# Editing a minibinder against an archaeal halocyanin domain protein

The target was a halocyanin domain protein from Archaea.

Target sequence: MDTATRRQLLSGIGATAVVGVAGCTSQGAETAESGPYDGVLGRANNVDAESVTDRTDAESVTVSVGVGQQGFAFGPAAVQVSPGTTVTWEWTGEGGGHNIVEDAENPAFTSKLRAEAGHTFEHTFSDPGVYTYYCSPHRGYGMIGVVEVIAE

Starting binder sequence: QSEYLKLFKQMAEKDNNENAFYQYEALKDLPDDEESEEIQKDEMKIFIRYEGIDEEEFLKKFKELEQ

Predicted complex (target, then binder):
């Protein structure tokens, strides 16, 4: 199963389909990693980190870079969009240097490391799937996010 | 390589500090200029605060790199 198929499969069973799943789908994800997106949100910092924000009605969405107590979070941490939506990450100036890197073997998006408030990075999502990403220097602090592109 | 990068690398390798490893990997490819060094300096301050490292302990480790 290639990367595109895995992204689409996760999108189709998003936050709601994983709840109460028997045996096979819970293997290797029973502990701190149980929950939506193979437990990714359980590893994210706690500013709205465990809620999924539905923006499938929007043509564009803004995600703040550098929120939470120490600035090591994305706000929202998880967002659902439709194919063709542009996501704009906007730096708050909090938490030091941040970048946006898709957590994939061949990342579809990668930003430069920046710290200044008002800096932006954009990506337009065309294909359905689950796109997990992180901030490189703060990955170990839980600076992780998700964009889920919902198939129409 | 800046002294901040050297210290991150040392803590990653010698102390097996995973967060120092992530810091080093993220910062090592920045250009060798004043803007990049200022980012590295700020990341060290953030790291020290997050790890709970005492300021005197930090200065001792930093001076060891200069030796």
């Amino acid at each position: 199963m290639d990367t595109a198929t895995r992204r689409q499969l996760l999108s189709g069973i998003g936050a709601t389909a994983v709840v109460g799943v028997a045996g096979c789908t819970s293997q290797g994800a029973e502990t701190a990693e149980s929950g939506p997106y193979d437990g990714v949100l359980g590893r994210a910092n706690n500013v709205d980190a465990e809620s999924v924000t539905d923006r499938t009605d929007a043509e564009s969405v803004t995600v703040s870079v550098g929120v939470g107590q120490q600035g090591f979070a994305f706000g929202p941490a998880a967002v659902q969009v439709s194919p063709g939506t542009t996501v704009t990450w906007e730096w708050t100036g909090e938490g030091g240097g941040h970048n946006i890197v898709e957590d994939a073997e061949n990342p579809a998006f990668t930003s430069k490391l920046r710290a200044e408030a008002g800096h932006t990075f954009e990506h337009t999502f065309s294909d359905p799937g689950v796109y997990t990403y992180y901030c490189s220097p703060h990955r170990g602090y839980g600076m992780i996010g998700v964009v889920e592109v919902i198939a129409e | 390589q800046s002294e901040y990068l050297k210290l991150f690398k040392q803590m990653a390798e010698k102390d097996n500090n995973e967060n120092a490893f992530y810091q080093y990997e993220a910062l090592k490819d920045l250009p060798d200029d004043e803007e990049s060094e200022e980012i590295q300096k700020d990341e060290m301050k953030i790291f020290i605060r997050y790890e709970g490292i005492d300021e005197e302990e930090f200065l001792k480790k930093f001076k060891e790199l200069e030796q």

Every structure here, and every gain, loss or tie in binding, was computed rather than measured.

## 1. E43R/I46V/E51R

All three edits fell in binder helix 3, where E43 hydrogen-bonded to target H138 and the G97 backbone, I46 rested on target F72, and E51 grazed target Y141. The binder with E43R/I46V/E51R was predicted to fall far short of the parent sequence. It had no reliable placement. Arginine cannot accept hydrogen bonds as glutamate does, a possible cause, though no edit was isolated.

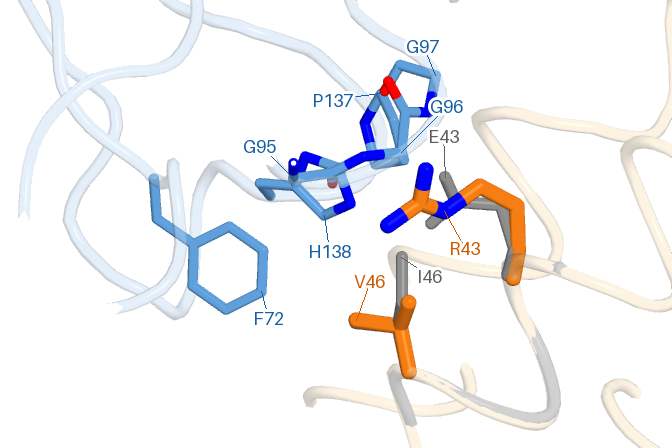
E43R and I46V (old side chains gray, new orange) on the parent's pose, near target F72, G97 and H138 (blue). Each close-up shows one of several predicted models, with close polar atoms joined by dashes; only those that persist from model to model count as bonds in the text.

## 2. E43T

Threonine alone replaced binder E43, the partner of target G97 and H138. The computed verdict was reduced binding. T43 made no lasting contact, and new contacts elsewhere with target P137 and G95 apparently could not repay the lost hydrogen bonds.

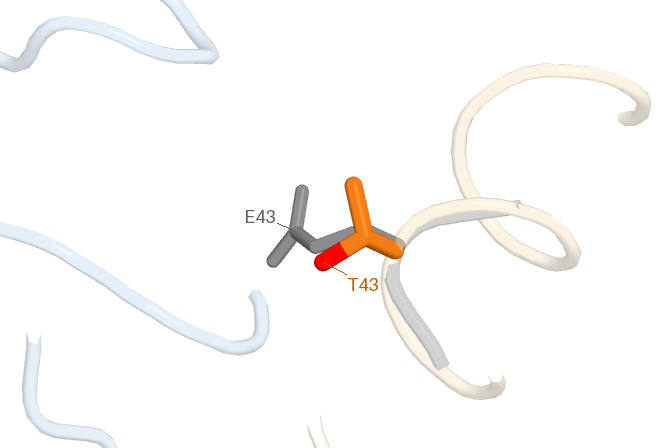
E43T, with the earlier binder overlaid on the new pose.

## 3. E43L

Leucine next replaced E43 and its hydrogen bonds to target G97 and H138. Bearing E43L, the binder was predicted to bind about as strongly as before, and the parent sequence stayed. L43 lay against target P137, while binder Q23 bonded to that proline's backbone and binder I39 met target L113. Nonpolar contact may have offset the missing polar bonds.

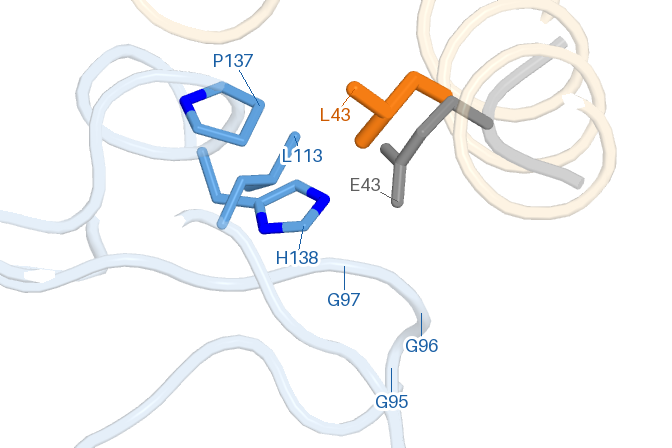
E43L beside target G97, L113, P137 and H138.

## 4. Y22V/E43K/E51R

Binder Y22, in helix 2, leaned on target R139 and G140; E43 held target G97 and H138, and E51 skimmed target Y141. In this mutant, the modelled hold on the target was far weaker. No convincing complex emerged. As in mutant 1, positions 43 and 51 had both turned positive, making charge reversal a suspect.

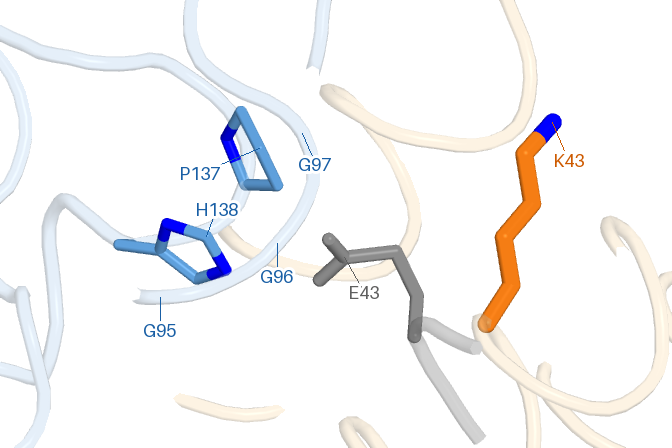
E43K on the parent's pose, near target G97, P137 and H138.

## 5. Y22D/Q23H/I39M

Binder Y22 covered target R139 and G140, Q23 touched target P137, and I39 only brushed target L113. Built from the parent sequence, this mutant was the stronger predicted binder and became the new parent.

The pose shifted. D22 formed a salt bridge with target R7, and H23 nestled against target P137 and Y141, hydrogen-bonding to the former's backbone and to the latter. M39 reached target L113 and R114. Histidine's polar ring and methionine's reach plausibly outweighed two costs: binder E35 neared the like-charged target E116, and binder Y50 left target Q70.

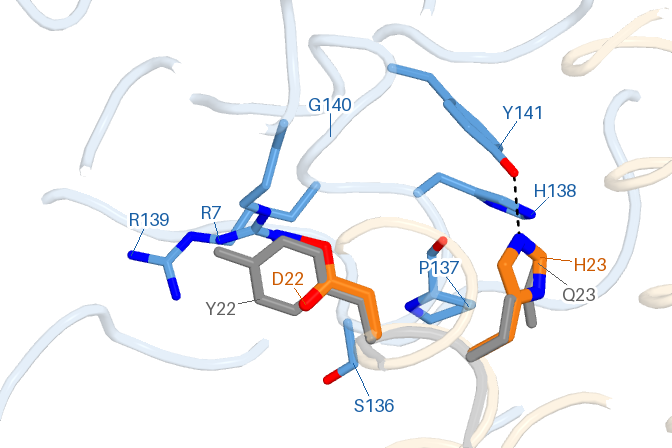
Y22D and Q23H near target R7, P137 and Y141, with the earlier binder overlaid on the new pose.

## 6. D22E/E43R/Y50P

Binder D22 paired with target R7, E43 bonded to target G97 and H138, and Y50 sat against target Y141. On evaluation, D22E/E43R/Y50P was predicted to bind far more weakly than the parent sequence. Its position on the target was unresolved. Proline may have disrupted helix 3, and position 43 was again positive.

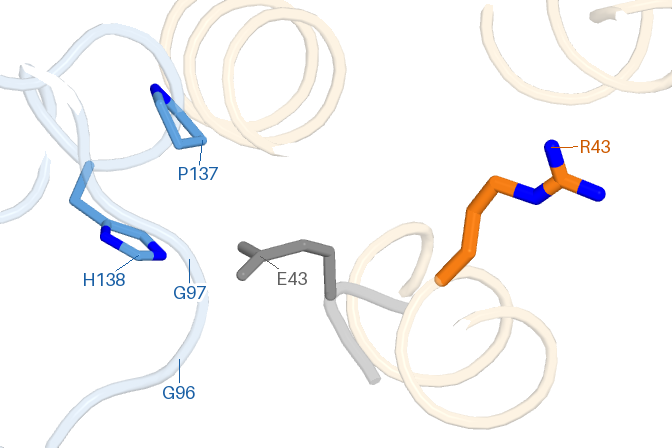
E43R on the parent's pose, near target G97, P137 and H138.

## 7. N19S/L27R/E51K

Binder N19 touched target Y141, L27 grazed target L113, and E51 had no regular partner. The binder with these edits underperformed the parent sequence in the prediction.

In a shifted pose, R27 met target L113, and K51 lay on target Y141 and bonded to the G140 backbone, but S19 made only glancing contacts. Binder H23 lost its packing against target Y141, as did binder M39 against target L113. These losses perhaps outweighed the gains, which included a salt bridge from binder E34 to target R114.

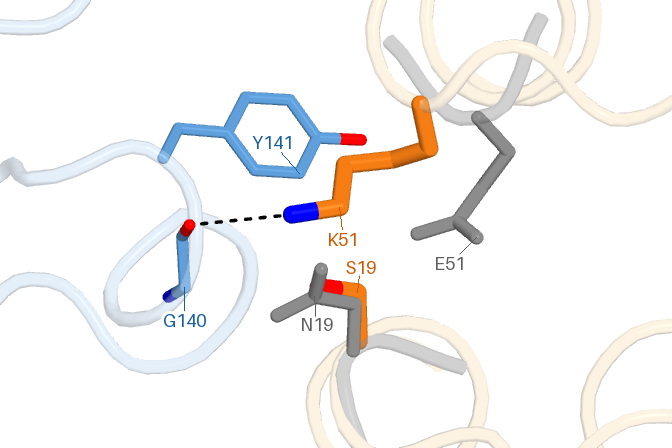
N19S and E51K near target G140 and Y141, with the earlier binder overlaid on the new pose.

## 8. D22Y/M39I/Y50R

Binder D22 bridged to target R7, M39 spanned target L113 and R114, and Y50 adjoined target Y141. The predicted verdict was reduced binding.

The pose moved, and R50 bonded to target Q70 while lying against F72 and Y141. Y22 returned to target R139 and G140, I39 hardly reached target L113, and binder H23 lost its bond to target Y141. Undoing two of mutant 5's edits may have cost more than arginine supplied.

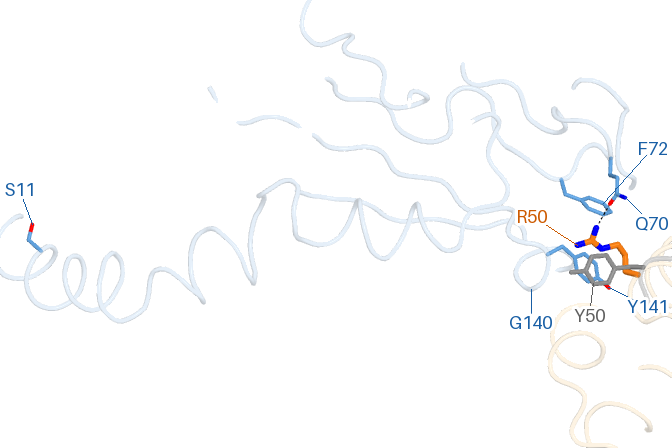
Y50R among target Q70, F72 and Y141.

## 9. D42K/E43S/I46Y

In helix 3, binder D42 lacked a consistent partner, E43 bonded to target G97 and H138, and I46 rested on target F72. Bearing D42K/E43S/I46Y, the binder was predicted to bind more strongly, and it became the parent sequence.

With the pose adjusted, K42 bonded to the target G93 backbone and lay over G96, while S43 kept the bond to target G97. Y46 spread across target Q70, F72, E94 and G95, hydrogen-bonding to E94. Binder H23 traded its bond to target Y141 for one to H138, and binder L27 settled on target L113. Glycines leave backbone exposed, so this target loop probably suited a flat ring and hydrogen-bond donors, though the edits shared the credit.

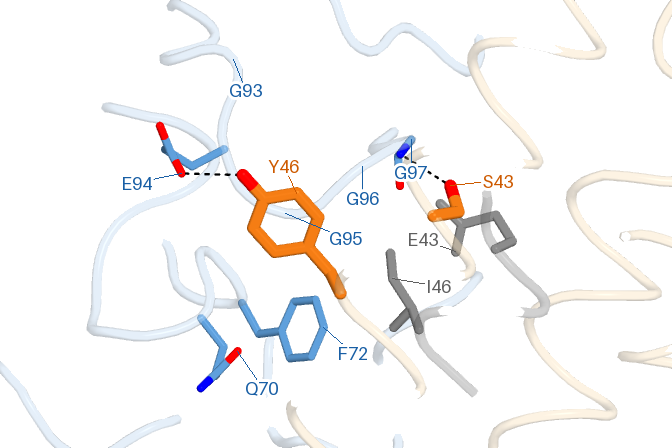
I46Y and E43S along target F72, E94, G95 and G97.

## 10. L27V/Y50L/E51Y

Binder L27 touched target L113, Y50 contacted target Q70, F72 and Y141, and E51 now hydrogen-bonded to target Y141. In this mutant, the computed grip on the target was far weaker. It found no dependable pose. Altering two neighbours of target Y141 together may have unsettled that end of the interface.

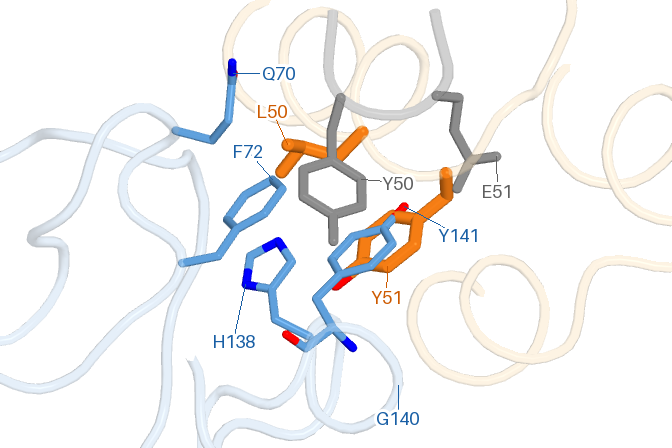
Y50L and E51Y on the parent's pose, near target Q70, F72 and Y141.

## 11. D22A/Y46K/Y50K

Binder D22 now lay against target P137, Y46 covered target Q70, F72, E94 and G95, and Y50 met target Q70, F72 and Y141. Derived from the parent sequence, this mutant was by far the weaker predicted binder. Its docking was uncertain. Flexible, charged lysines were probably poor substitutes for rings beside target F72.

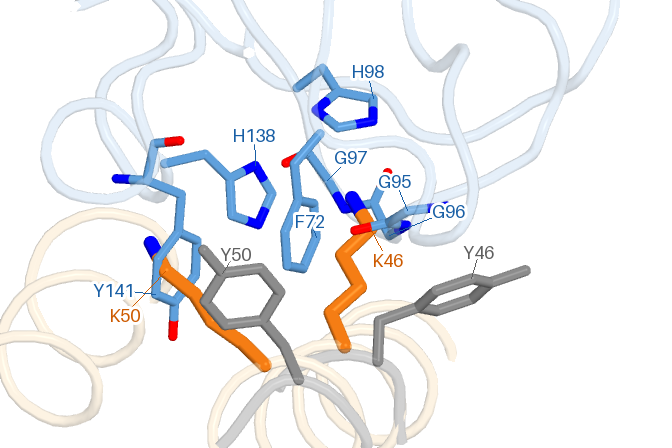
Y46K and Y50K on the parent's pose, near target F72, G95 and Y141.

## 12. L27I/Y50W/E51S

These edits replaced binder L27 against target L113, Y50 against target Q70, F72 and Y141, and E51 with its bond to target Y141. Once evaluated, the mutant was expected to bind far more weakly than the parent sequence. No trustworthy arrangement appeared. Tryptophan may have fitted poorly, or serine may have been too short to replace glutamate.

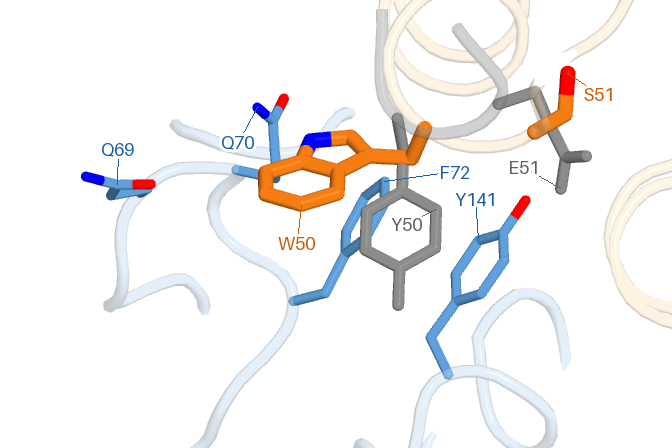
Y50W and E51S on the parent's pose, near target Q70, F72 and Y141.

## 13. D22E/L27F/E51Y

Binder D22 touched target P137, L27 touched target L113, and E51 bonded to target Y141. The binder with D22E/L27F/E51Y was predicted to trail the parent sequence. E22 and F27 kept their predecessors' partners, and binder K42 gained a bond to the target A115 backbone, but Y51 made no stable contact. The lost bond to target Y141 was a plausible cause.

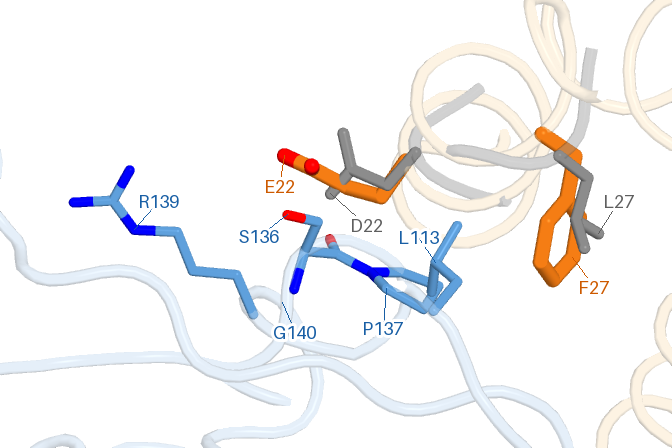
D22E and L27F beside target P137 and L113.

## 14. Y50A

Alanine alone replaced binder Y50, which sat against target Q70, F72 and Y141. The modelled verdict was improved binding, and Y50A joined the parent sequence. A50 touched the same target residues, so the contacts did not explain the gain. Alanine favors helices and may have fitted with less strain.

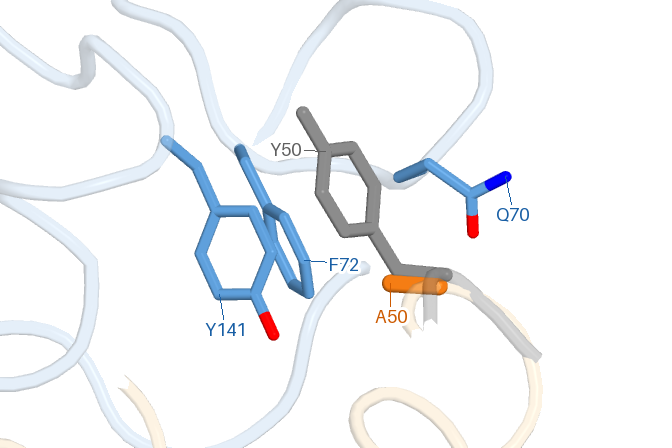
Y50A among target Q70, F72 and Y141.

## 15. K42M/Y46R/E51Y

Binder K42 bonded to the backbones of target G93 and A115, Y46 covered target F72, E94 and G95, and E51 bonded to target Y141. Bearing these edits, the binder was predicted to bind far less strongly. It could not be placed with confidence. Losing lysine's hydrogen-bond donor, the ring at 46 and glutamate's carboxylate together probably removed too many anchors.

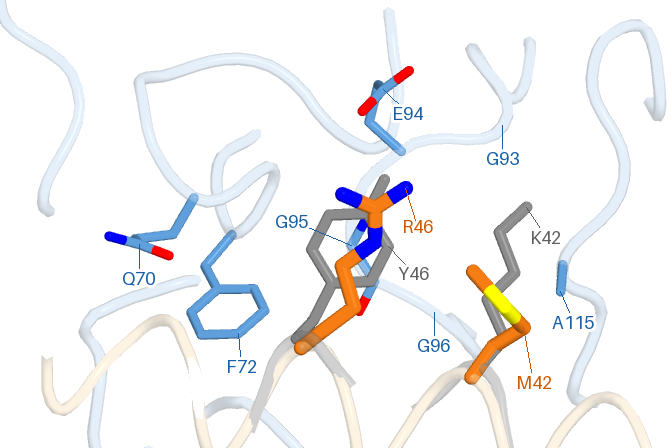
Y46R and K42M on the parent's pose, near target F72, G93, E94 and A115.

## 16. E38K/R49K/F58M

Binder E38 and F58, the latter in helix 4, had no persistent target contacts, and R49 just brushed target Q70. In this mutant, the predicted hold was essentially unchanged, so the parent sequence stayed. None of the new side chains engaged the target, which likely explained the tie, although binder A50 lost touch with target Q70.

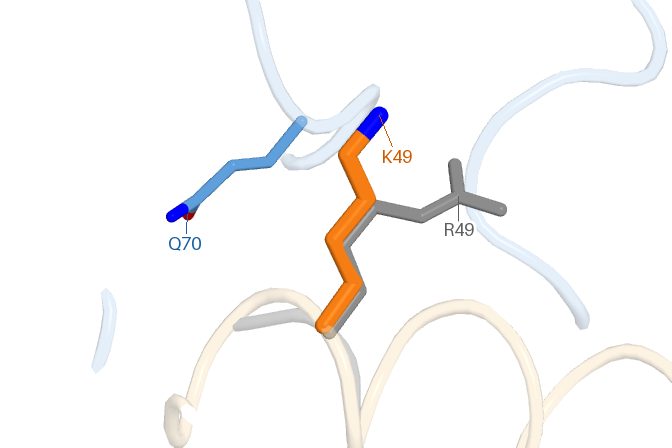
R49K near target Q70.

## 17. A50L

Leucine replaced binder A50 amid target Q70, F72 and Y141. Made from the parent sequence, this mutant was much the weaker computed binder. No credible pose remained, and here a single edit was responsible. Since the larger tyrosine had been accommodated, leucine's branched shape was a likelier problem than size alone.

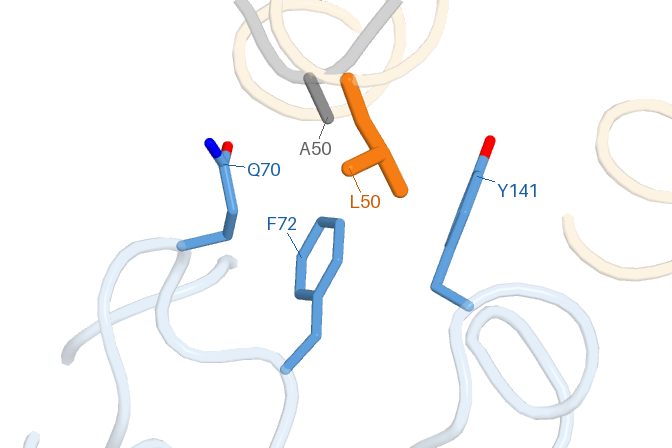
A50L beside target Q70, F72 and Y141.

## 18. M39A/Y46V/R49K

Binder M39 lay across target G97, L113 and R114, Y46 covered target F72 and G95 and bonded to E94, and R49 skimmed target Q70. Evaluation predicted far weaker binding than for the parent sequence.

The binder shifted. A39 retained target L113 and R114, V46 reached only target G95 and G96, and K49 had no partner. Binder H23 lost its bond to target H138. New salt bridges from binder D33 to target K112 and R114 apparently could not compensate for shrinking two central side chains.

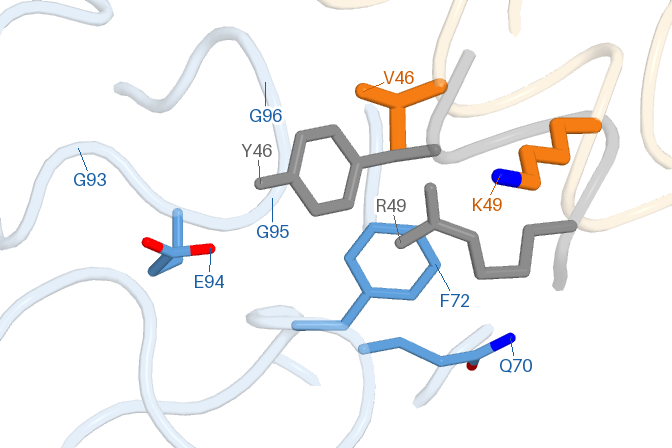
Y46V and R49K near target Q70, F72, G95 and G96.

## 19. E18K

Binder E18, in helix 2, had no sustained contact with the target. The binder with E18K roughly matched the parent sequence in predicted binding and was not kept. K18 also stayed unengaged, so the charge reversal probably had little to act on.

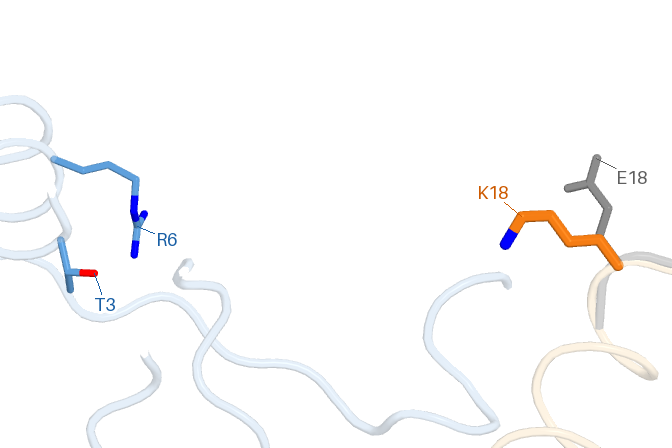
E18K with target T3 and R6.

## The resulting design

The best design was mutant 14, carrying Y22D/Q23H/I39M/D42K/E43S/I46Y/Y50A. It was predicted to bind far better than the starting binder, with a confidently modelled interface.

Final binder sequence: QSEYLKLFKQMAEKDNNENAFDHYEALKDLPDDEESEEMQKKSMKYFIRAEGIDEEEFLKKFKELEQ

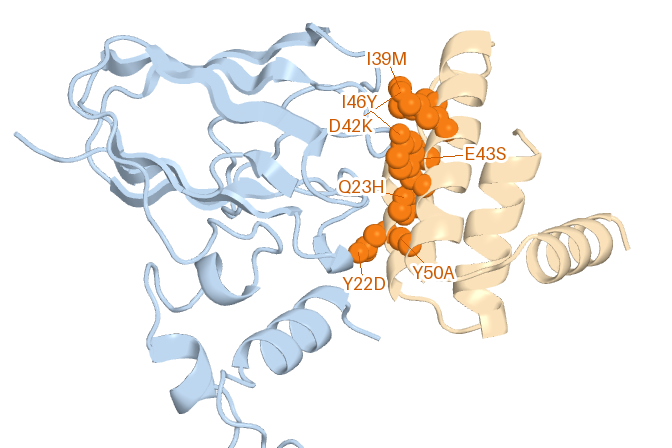
The whole final complex, target pale blue and binder pale orange, with side chains that differ from the start as orange spheres.

## What the predictions favor

The predictions favor a binder that engages the target's loops with helices 2 and 3. Along target G93 to G97, they favor a long donor at binder position 42 (lysine), a small polar residue at 43 (serine), and tyrosine at 46, which both covers target F72 and bonds to E94. Around target P137, H138 and Y141, they favor binder H23 as a ring that hydrogen-bonds, flanked by N19, D22 and A26, with binder E51 bonding to target Y141. Target L113 suits nonpolar binder side chains such as L27, L30 and M39, and target R114 pairs with binder E35. These preferences rest mostly on grouped edits or on contacts alone.

The clearest single-edit evidence concerns binder position 50, where alanine beat tyrosine and leucine was strongly disfavored. At binder position 43, threonine was worse than glutamate, while leucine was about equal. The predictions also caution against positive charge at 43, replacing Y46 and replacing E51, although each was tried only alongside other edits. Edits at the peripheral binder positions 18, 38, 49 and 58 made little predicted difference when the central residues were left alone.